Designing a nanobody against Cardinium RelA

The surface covered by this nanobody consists of helices and an adjoining C-terminal tail, where aliphatic side chains lie among polar and charged ones. It belongs to the bifunctional (p)ppGpp synthase/hydrolase RelA from Cardinium, and the sequence used may represent a single domain. All structures and effects on binding described here come from computation rather than experiment.

Target sequence: MCYQYRDIRVVQVKLADRLHNMRTLSARKPADQQRIAKETLTFYIPWGKSHKAPPQWLAEMQRICEGIIVKQL

Starting nanobody: QVQLVESGGGLVQPGRSLRLSCAASGYTFDNYPMAWYRQAPGKQRELVASIASDGSAKYADSVKGRFTISRDNGKNTVYLQMNSLKPEDTAVYYCNVPALDYWGQGTQVTVSS

Here is the predicted structure of the unmutated complex.
């Protein structure tokens, strides 16, 4: 009972912080943009999916990540 | 283990077409953008085309209108249709998963009269 509540709240807080950072990522160095986008796509998005994070958050994060990952190459 | 296997390269005359395929395995193909790069002798590897997880595509200016990238998520495969080939397209073509930094071994495309 309690562990699912704590997990969901931890996930939501971390994902909200990550999404905020993704929305402002253009101010960072290109290498940091790449590192953060790859980490988000490979860890945070799957982690959010497995913990039922809001789909609209995950979709926005996905779009931002893909724009960064392939744009600079 | 992630594997990317390119095929479809060869020697062709200018103006002809080739279709490259990249069979992917060992990861969740649907969740990641895919890209084709090429590297000519003595040059840096360059992005040719990319395709998002939703199927939307981007192209280098040098290939727009001639090349088409596509994906079949049911077959875990990405394609590069190359029309109106020019000698300048001669290169090793690599399939790549940019987010995971995985690369295929490449397939040679040679366009020569």

Numbering is sequential along each chain and follows no antibody scheme. In the starting model, binder Tyr32 rests on target Leu41, Pro33 on Glu66 and Val70, Ser50 on Val70, and Ala99 on Ile69. Binder Asn31 and Ser53 hydrogen-bond to target Gln62 and Glu66, respectively, while framework residues Tyr37 and Leu47 meet target Leu73. Each trial alters the current lead, the best nanobody so far.

Tyr32→Arg + Ser50→Thr + Ser53→Leu + Pro98→Leu, the first trial, is predicted to impair binding severely. The variant cannot be placed reliably on the target. Leucine lacks the hydroxyl with which Ser53 bonds to target Glu66, and arginine brings a charge toward target Leu41, but neither change can be blamed individually.

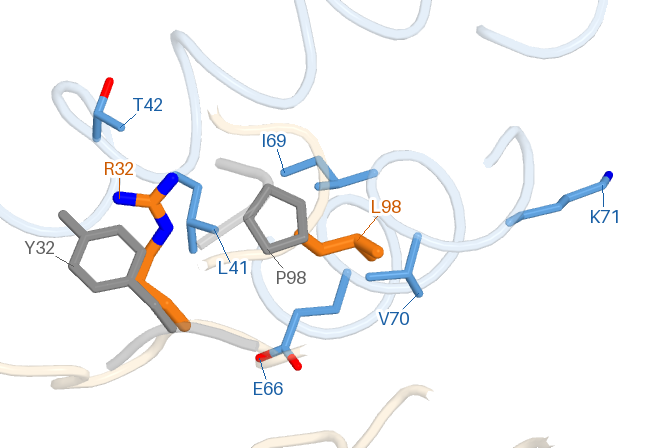
Pro98→Leu and Tyr32→Arg are laid onto the starting pose, with old side chains gray, new ones orange, and target residues, including Leu41, Ile69 and Val70, blue. The close-ups each come from a single predicted structure, whose polar contacts are dashed; the description keeps to bonds found in a majority of the models.

With Tyr32→Leu, the nanobody is expected to grip the target better, and this variant becomes the current lead. Leucine keeps the CDR1 contact with target Leu41. Neighboring Asn31 gains hydrogen bonds to the Leu41 backbone and to Gln62, and Pro33 reaches target Ile69, although Ser50 and Ala99 lose their packing. The smaller side chain may let the loop settle closer.

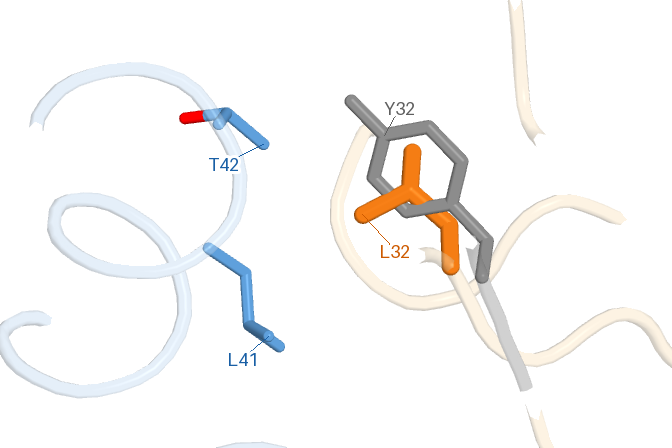
Tyr32→Leu is shown beside target Leu41 and Thr42.

In the modelled complex, Asn31→Ser + Pro33→Val + Ser50→Ile + Ser53→Asp binds far less favorably than the current lead. No dependable binding geometry emerges. Serine may be too short to reproduce the side-chain hydrogen bonds of Asn31, and aspartate at position 53 could repel target Glu66, the former partner of Ser53.

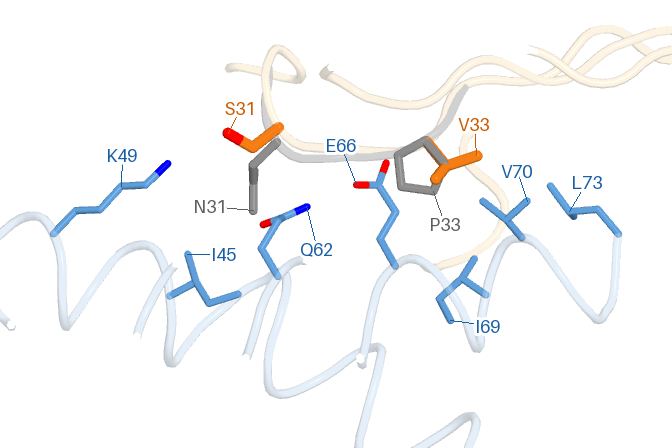
Asn31→Ser and Pro33→Val are laid onto the earlier pose near target Gln62, Glu66 and Val70.

The computed effect of Asn31→Glu + Leu32→Met + Pro33→Phe + Ala99→Glu is a large reduction in binding. The new contacts are uncertain, but the replaced CDR1 residues normally engage target Leu41, Gln62, Glu66, Ile69 and Val70. Phenylalanine may fit poorly where the compact proline sits, though its effect is not isolated.

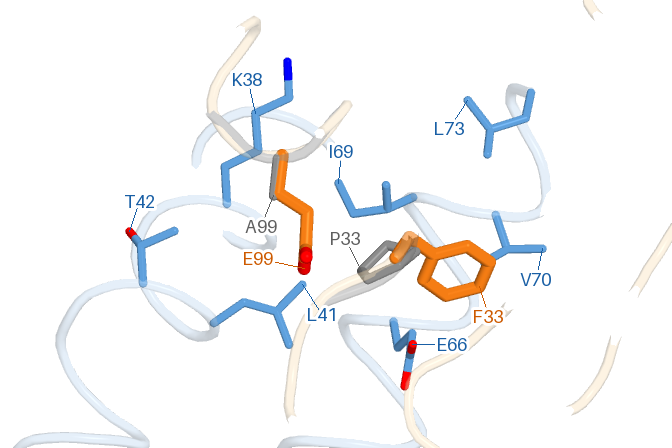
Pro33→Phe and Ala99→Glu are superimposed on the earlier pose near target Lys38, Leu41 and Ile69.

As a result of Asn31→Asp + Leu32→Thr + Pro98→Val + Leu100→Ile, much predicted affinity is lost. The model yields no trustworthy arrangement of the pair. Aspartate cannot donate the hydrogen bond that Asn31 gives to the backbone of target Leu41, and threonine offers that residue less nonpolar surface. The CDR3 contacts of Pro98 with target Leu73 and Leu100 with target Thr42 may also suffer.

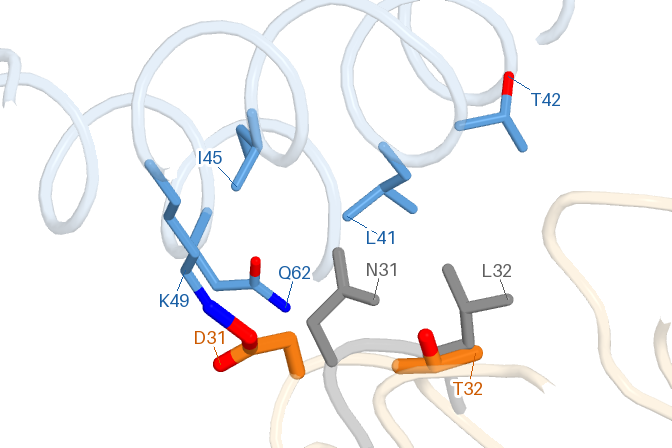
Asn31→Asp and Leu32→Thr appear with target Leu41, Thr42 and Gln62.

Pro98→Ile alone is predicted to weaken binding greatly. Isoleucine retains the contact with target Leu73 and adds Ile69, while Ser53 gains a hydrogen bond to target Gln62 and Pro33 leaves Glu66. These contacts do not explain so large a loss.

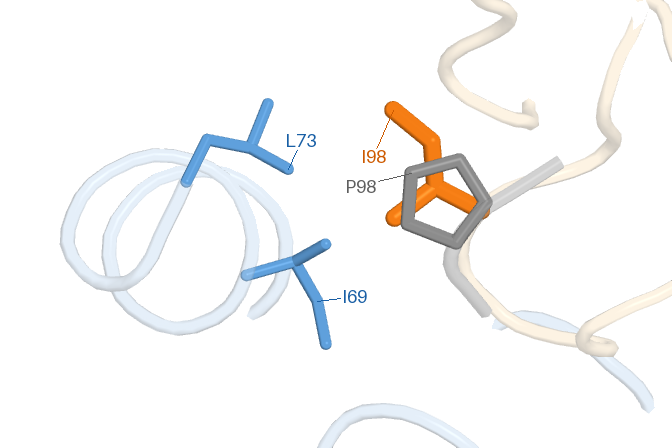
Pro98→Ile is drawn with target Ile69 and Leu73.

With Ala52→Tyr, the modelled grip improves, and the change is carried forward. Alanine in CDR2 only grazes target Glu66, whereas tyrosine lies against both Glu66 and Val70, suggesting that its ring covers otherwise unused surface. Binder Leu47 picks up target Lys71, Ser53 bonds to Gln62, and Pro98 shifts from Leu73 to Ile69. Meanwhile, Asn31 loses its side-chain bond to Gln62, and Pro33 its contact with Ile69.

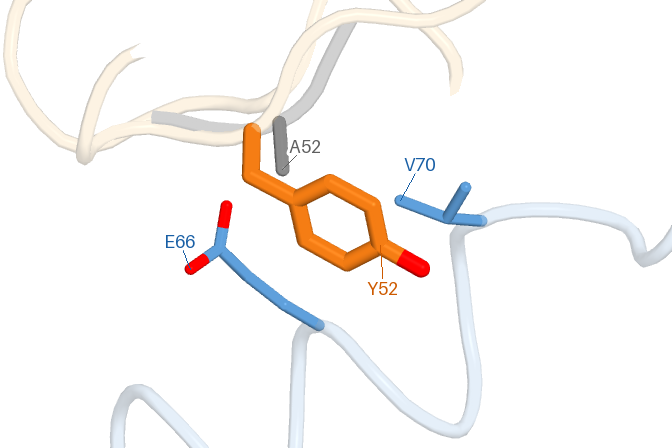
Ala52→Tyr is shown beside target Glu66 and Val70.

The Tyr52→Thr variant is computed to bind less favorably than the current lead. Threonine still meets target Glu66 but no longer reaches Val70, consistent with a benefit from the larger ring. Some earlier contacts return, but Leu47 releases target Lys71, and a salt bridge between binder Asp101 and target Lys38 disappears. Tyrosine stays.

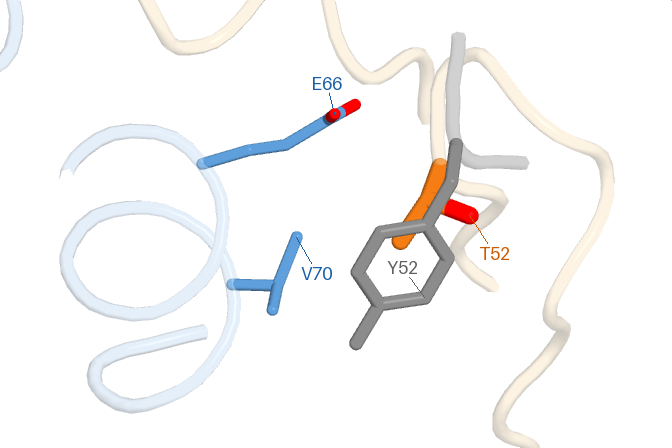
Tyr52→Thr appears with target Glu66 and Val70.

The predicted effect of Pro33→Asn + Pro98→His + Leu100→Lys + Asp101→Asn is a steep fall in binding. The nanobody's placement is unresolved. Asparagine lacks the charge that pairs Asp101 with target Lys38, and lysine at position 100 could repel that same residue. Replacing both prolines may also loosen loops that rest on target Ile69 and Val70.

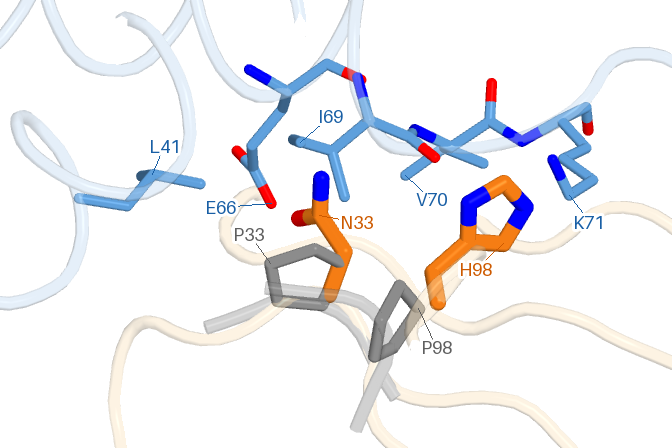
Pro33→Asn and Pro98→His are laid onto the earlier pose near target Glu66, Ile69 and Val70.

Through Phe29→Ile + Met34→Val + Pro98→Glu + Leu100→Ile, predicted affinity is gained, and all four changes enter the current lead. Positions 29 and 34 have no persistent target contact before or after. Glu98 keeps the packing on target Ile69 and extends to Lys38, Ile100 largely withdraws from target Thr42, and Pro33 regains Ile69. An acidic side chain plausibly suits the vicinity of Lys38, but Glu98 shows no salt bridge, and no single change can take the credit.

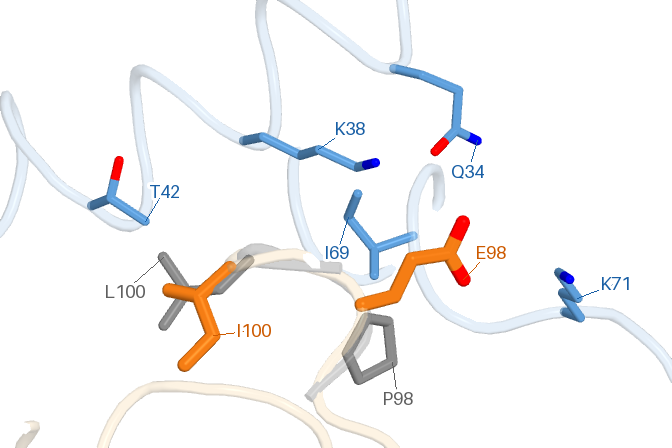
Pro98→Glu and Leu100→Ile are shown with target Lys38, Thr42 and Ile69.

Tyr59→Gly is predicted to leave binding about the same, and it is not adopted. Both residues only brush target Leu73, so the ring at this CDR2 position probably contributes little to the interface.

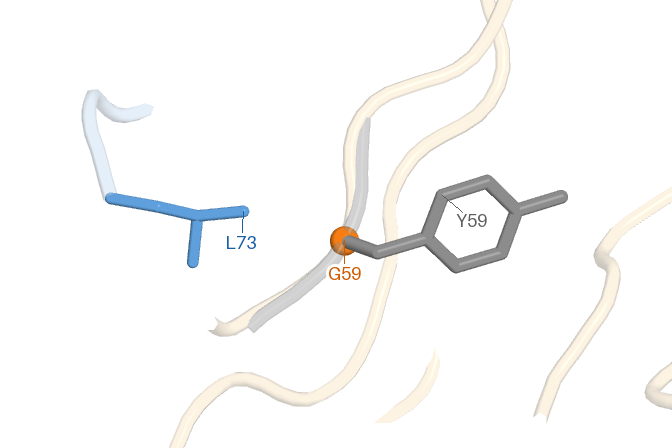
Tyr59→Gly is drawn beside target Leu73.

With Asn31→Tyr + Leu32→Thr + Tyr52→Arg + Asp101→Glu, the nanobody is expected to hold the target far more weakly. Tyr31 trades the asparagine's hydrogen bonds for packing on target Ile45, Pro46 and Lys49. Thr32 loses target Leu41, and Arg52 keeps Glu66 but loses Val70, while Glu101 preserves the salt bridge to Lys38. New contacts from binder Tyr27 to Thr42 and Ala99 to Leu41 apparently fail to compensate.

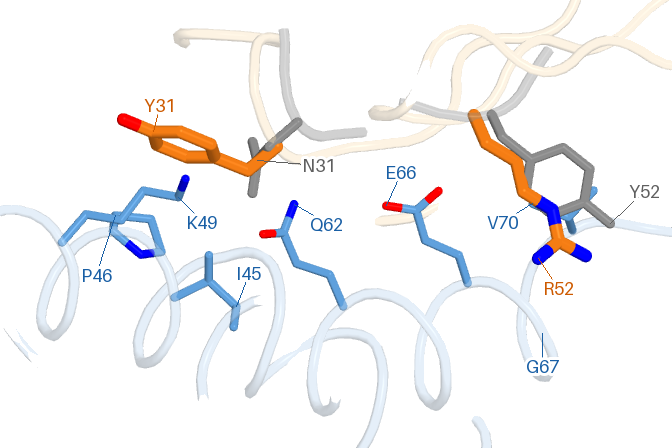
Asn31→Tyr and Tyr52→Arg appear with target Ile45, Pro46, Lys49, Glu66 and Val70.

In the model, the Tyr27→Leu variant binds less favorably than the current lead. The tyrosine in CDR1 lightly touches target Thr42, whereas leucine has no lasting target contact. Since Asn31 gains a bond to target Gln62 and Ala99 gains packing on Leu41, the contacts offer no clear explanation.

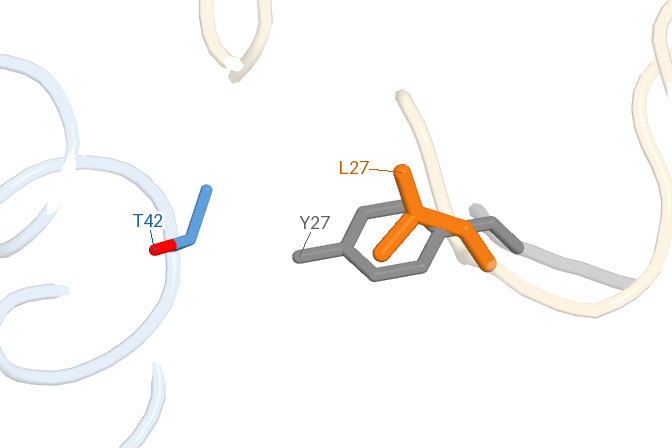
Tyr27→Leu is shown with target Thr42.

The computed effect of Leu32→Ile is a reduction in binding. Isoleucine still lies against target Leu41, but Asn31 loses its hydrogen bond to that residue's backbone, and Pro33 moves from target Ile69 to Leu41. Because the isomers are equal in size, branching nearer the backbone may be what disturbs the loop.

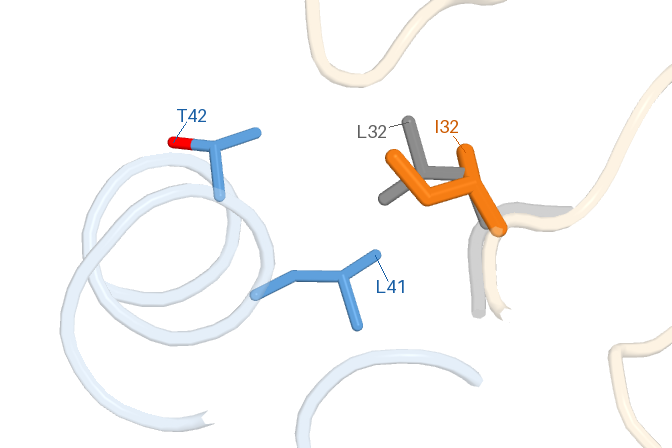
Leu32→Ile is drawn beside target Leu41 and Thr42.

As a result of Pro33→Phe + Tyr52→Arg + Tyr59→Arg + Ile100→Phe, predicted affinity drops sharply. No reliable complex is obtained. Tyr59 and Ile100 make only glancing contacts, whereas Pro33 and Tyr52 jointly cover target Glu66 and Val70, so disruption of that patch is a plausible cause.

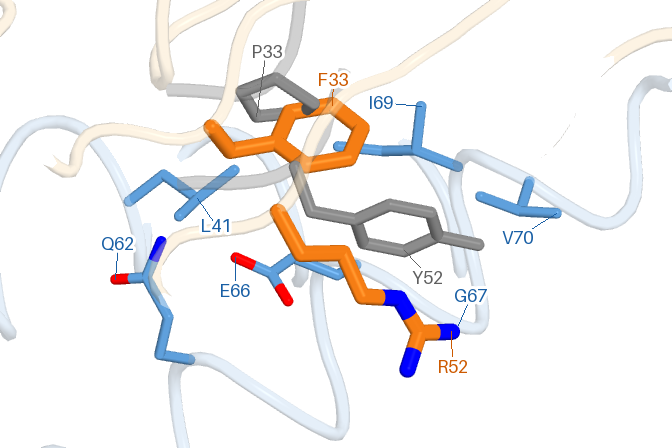
Pro33→Phe and Tyr52→Arg are superimposed on the earlier pose near target Glu66, Ile69 and Val70.

Ala99→Leu is predicted to impair binding severely, and alanine is retained. This CDR3 alanine just reaches target Lys38, Leu41 and Thr42, while the leucine variant has no well-defined placement. The space may be too tight for a larger side chain.

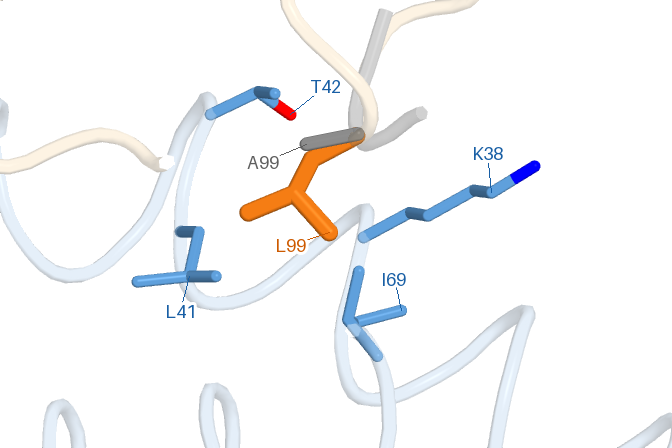
Ala99→Leu appears with target Lys38, Leu41, Thr42 and Ile69.

The best design overall comes from the tenth trial and is predicted to bind far better than the start, with a confidently modelled interface. It carries Phe29→Ile + Tyr32→Leu + Met34→Val + Ala52→Tyr + Pro98→Glu + Leu100→Ile.

Final nanobody: QVQLVESGGGLVQPGRSLRLSCAASGYTIDNLPVAWYRQAPGKQRELVASIYSDGSAKYADSVKGRFTISRDNGKNTVYLQMNSLKPEDTAVYYCNVEAIDYWGQGTQVTVSS

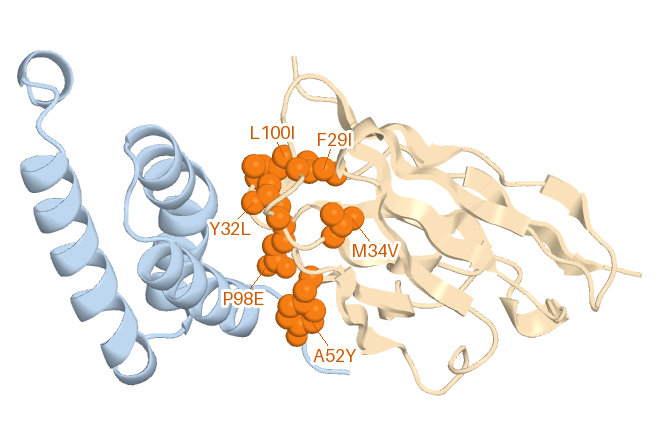
The whole final complex shows the target in pale blue and the binder in pale orange, with side chains that differ from the start as orange spheres.

The predictions favor a binder that fits closely over target Leu41, Ile69 and Val70 while satisfying the polar groups nearby. In CDR1, this means an amide at position 31 to bond with the Leu41 backbone, leucine rather than tyrosine or isoleucine at 32, and a compact proline at 33. In CDR2, it means an aromatic residue at 52 spanning target Glu66 and Val70, and a small hydroxyl side chain at 53 bonding to Gln62 and Glu66. In CDR3, acidic residues at 98 and 101 face target Lys38, while outside that loop binder Leu47 and Lys58 engage the target's tail. The preferences at 32 and 52 are the best supported, since the others rest on contacts or grouped changes.

The predictions argue against isoleucine at 98, leucine at 27 or 99, and combined changes that replace Asn31 or Pro33. They reward added bulk at position 52, but extra hydrophobic contact alone does not assure better computed binding to this surface.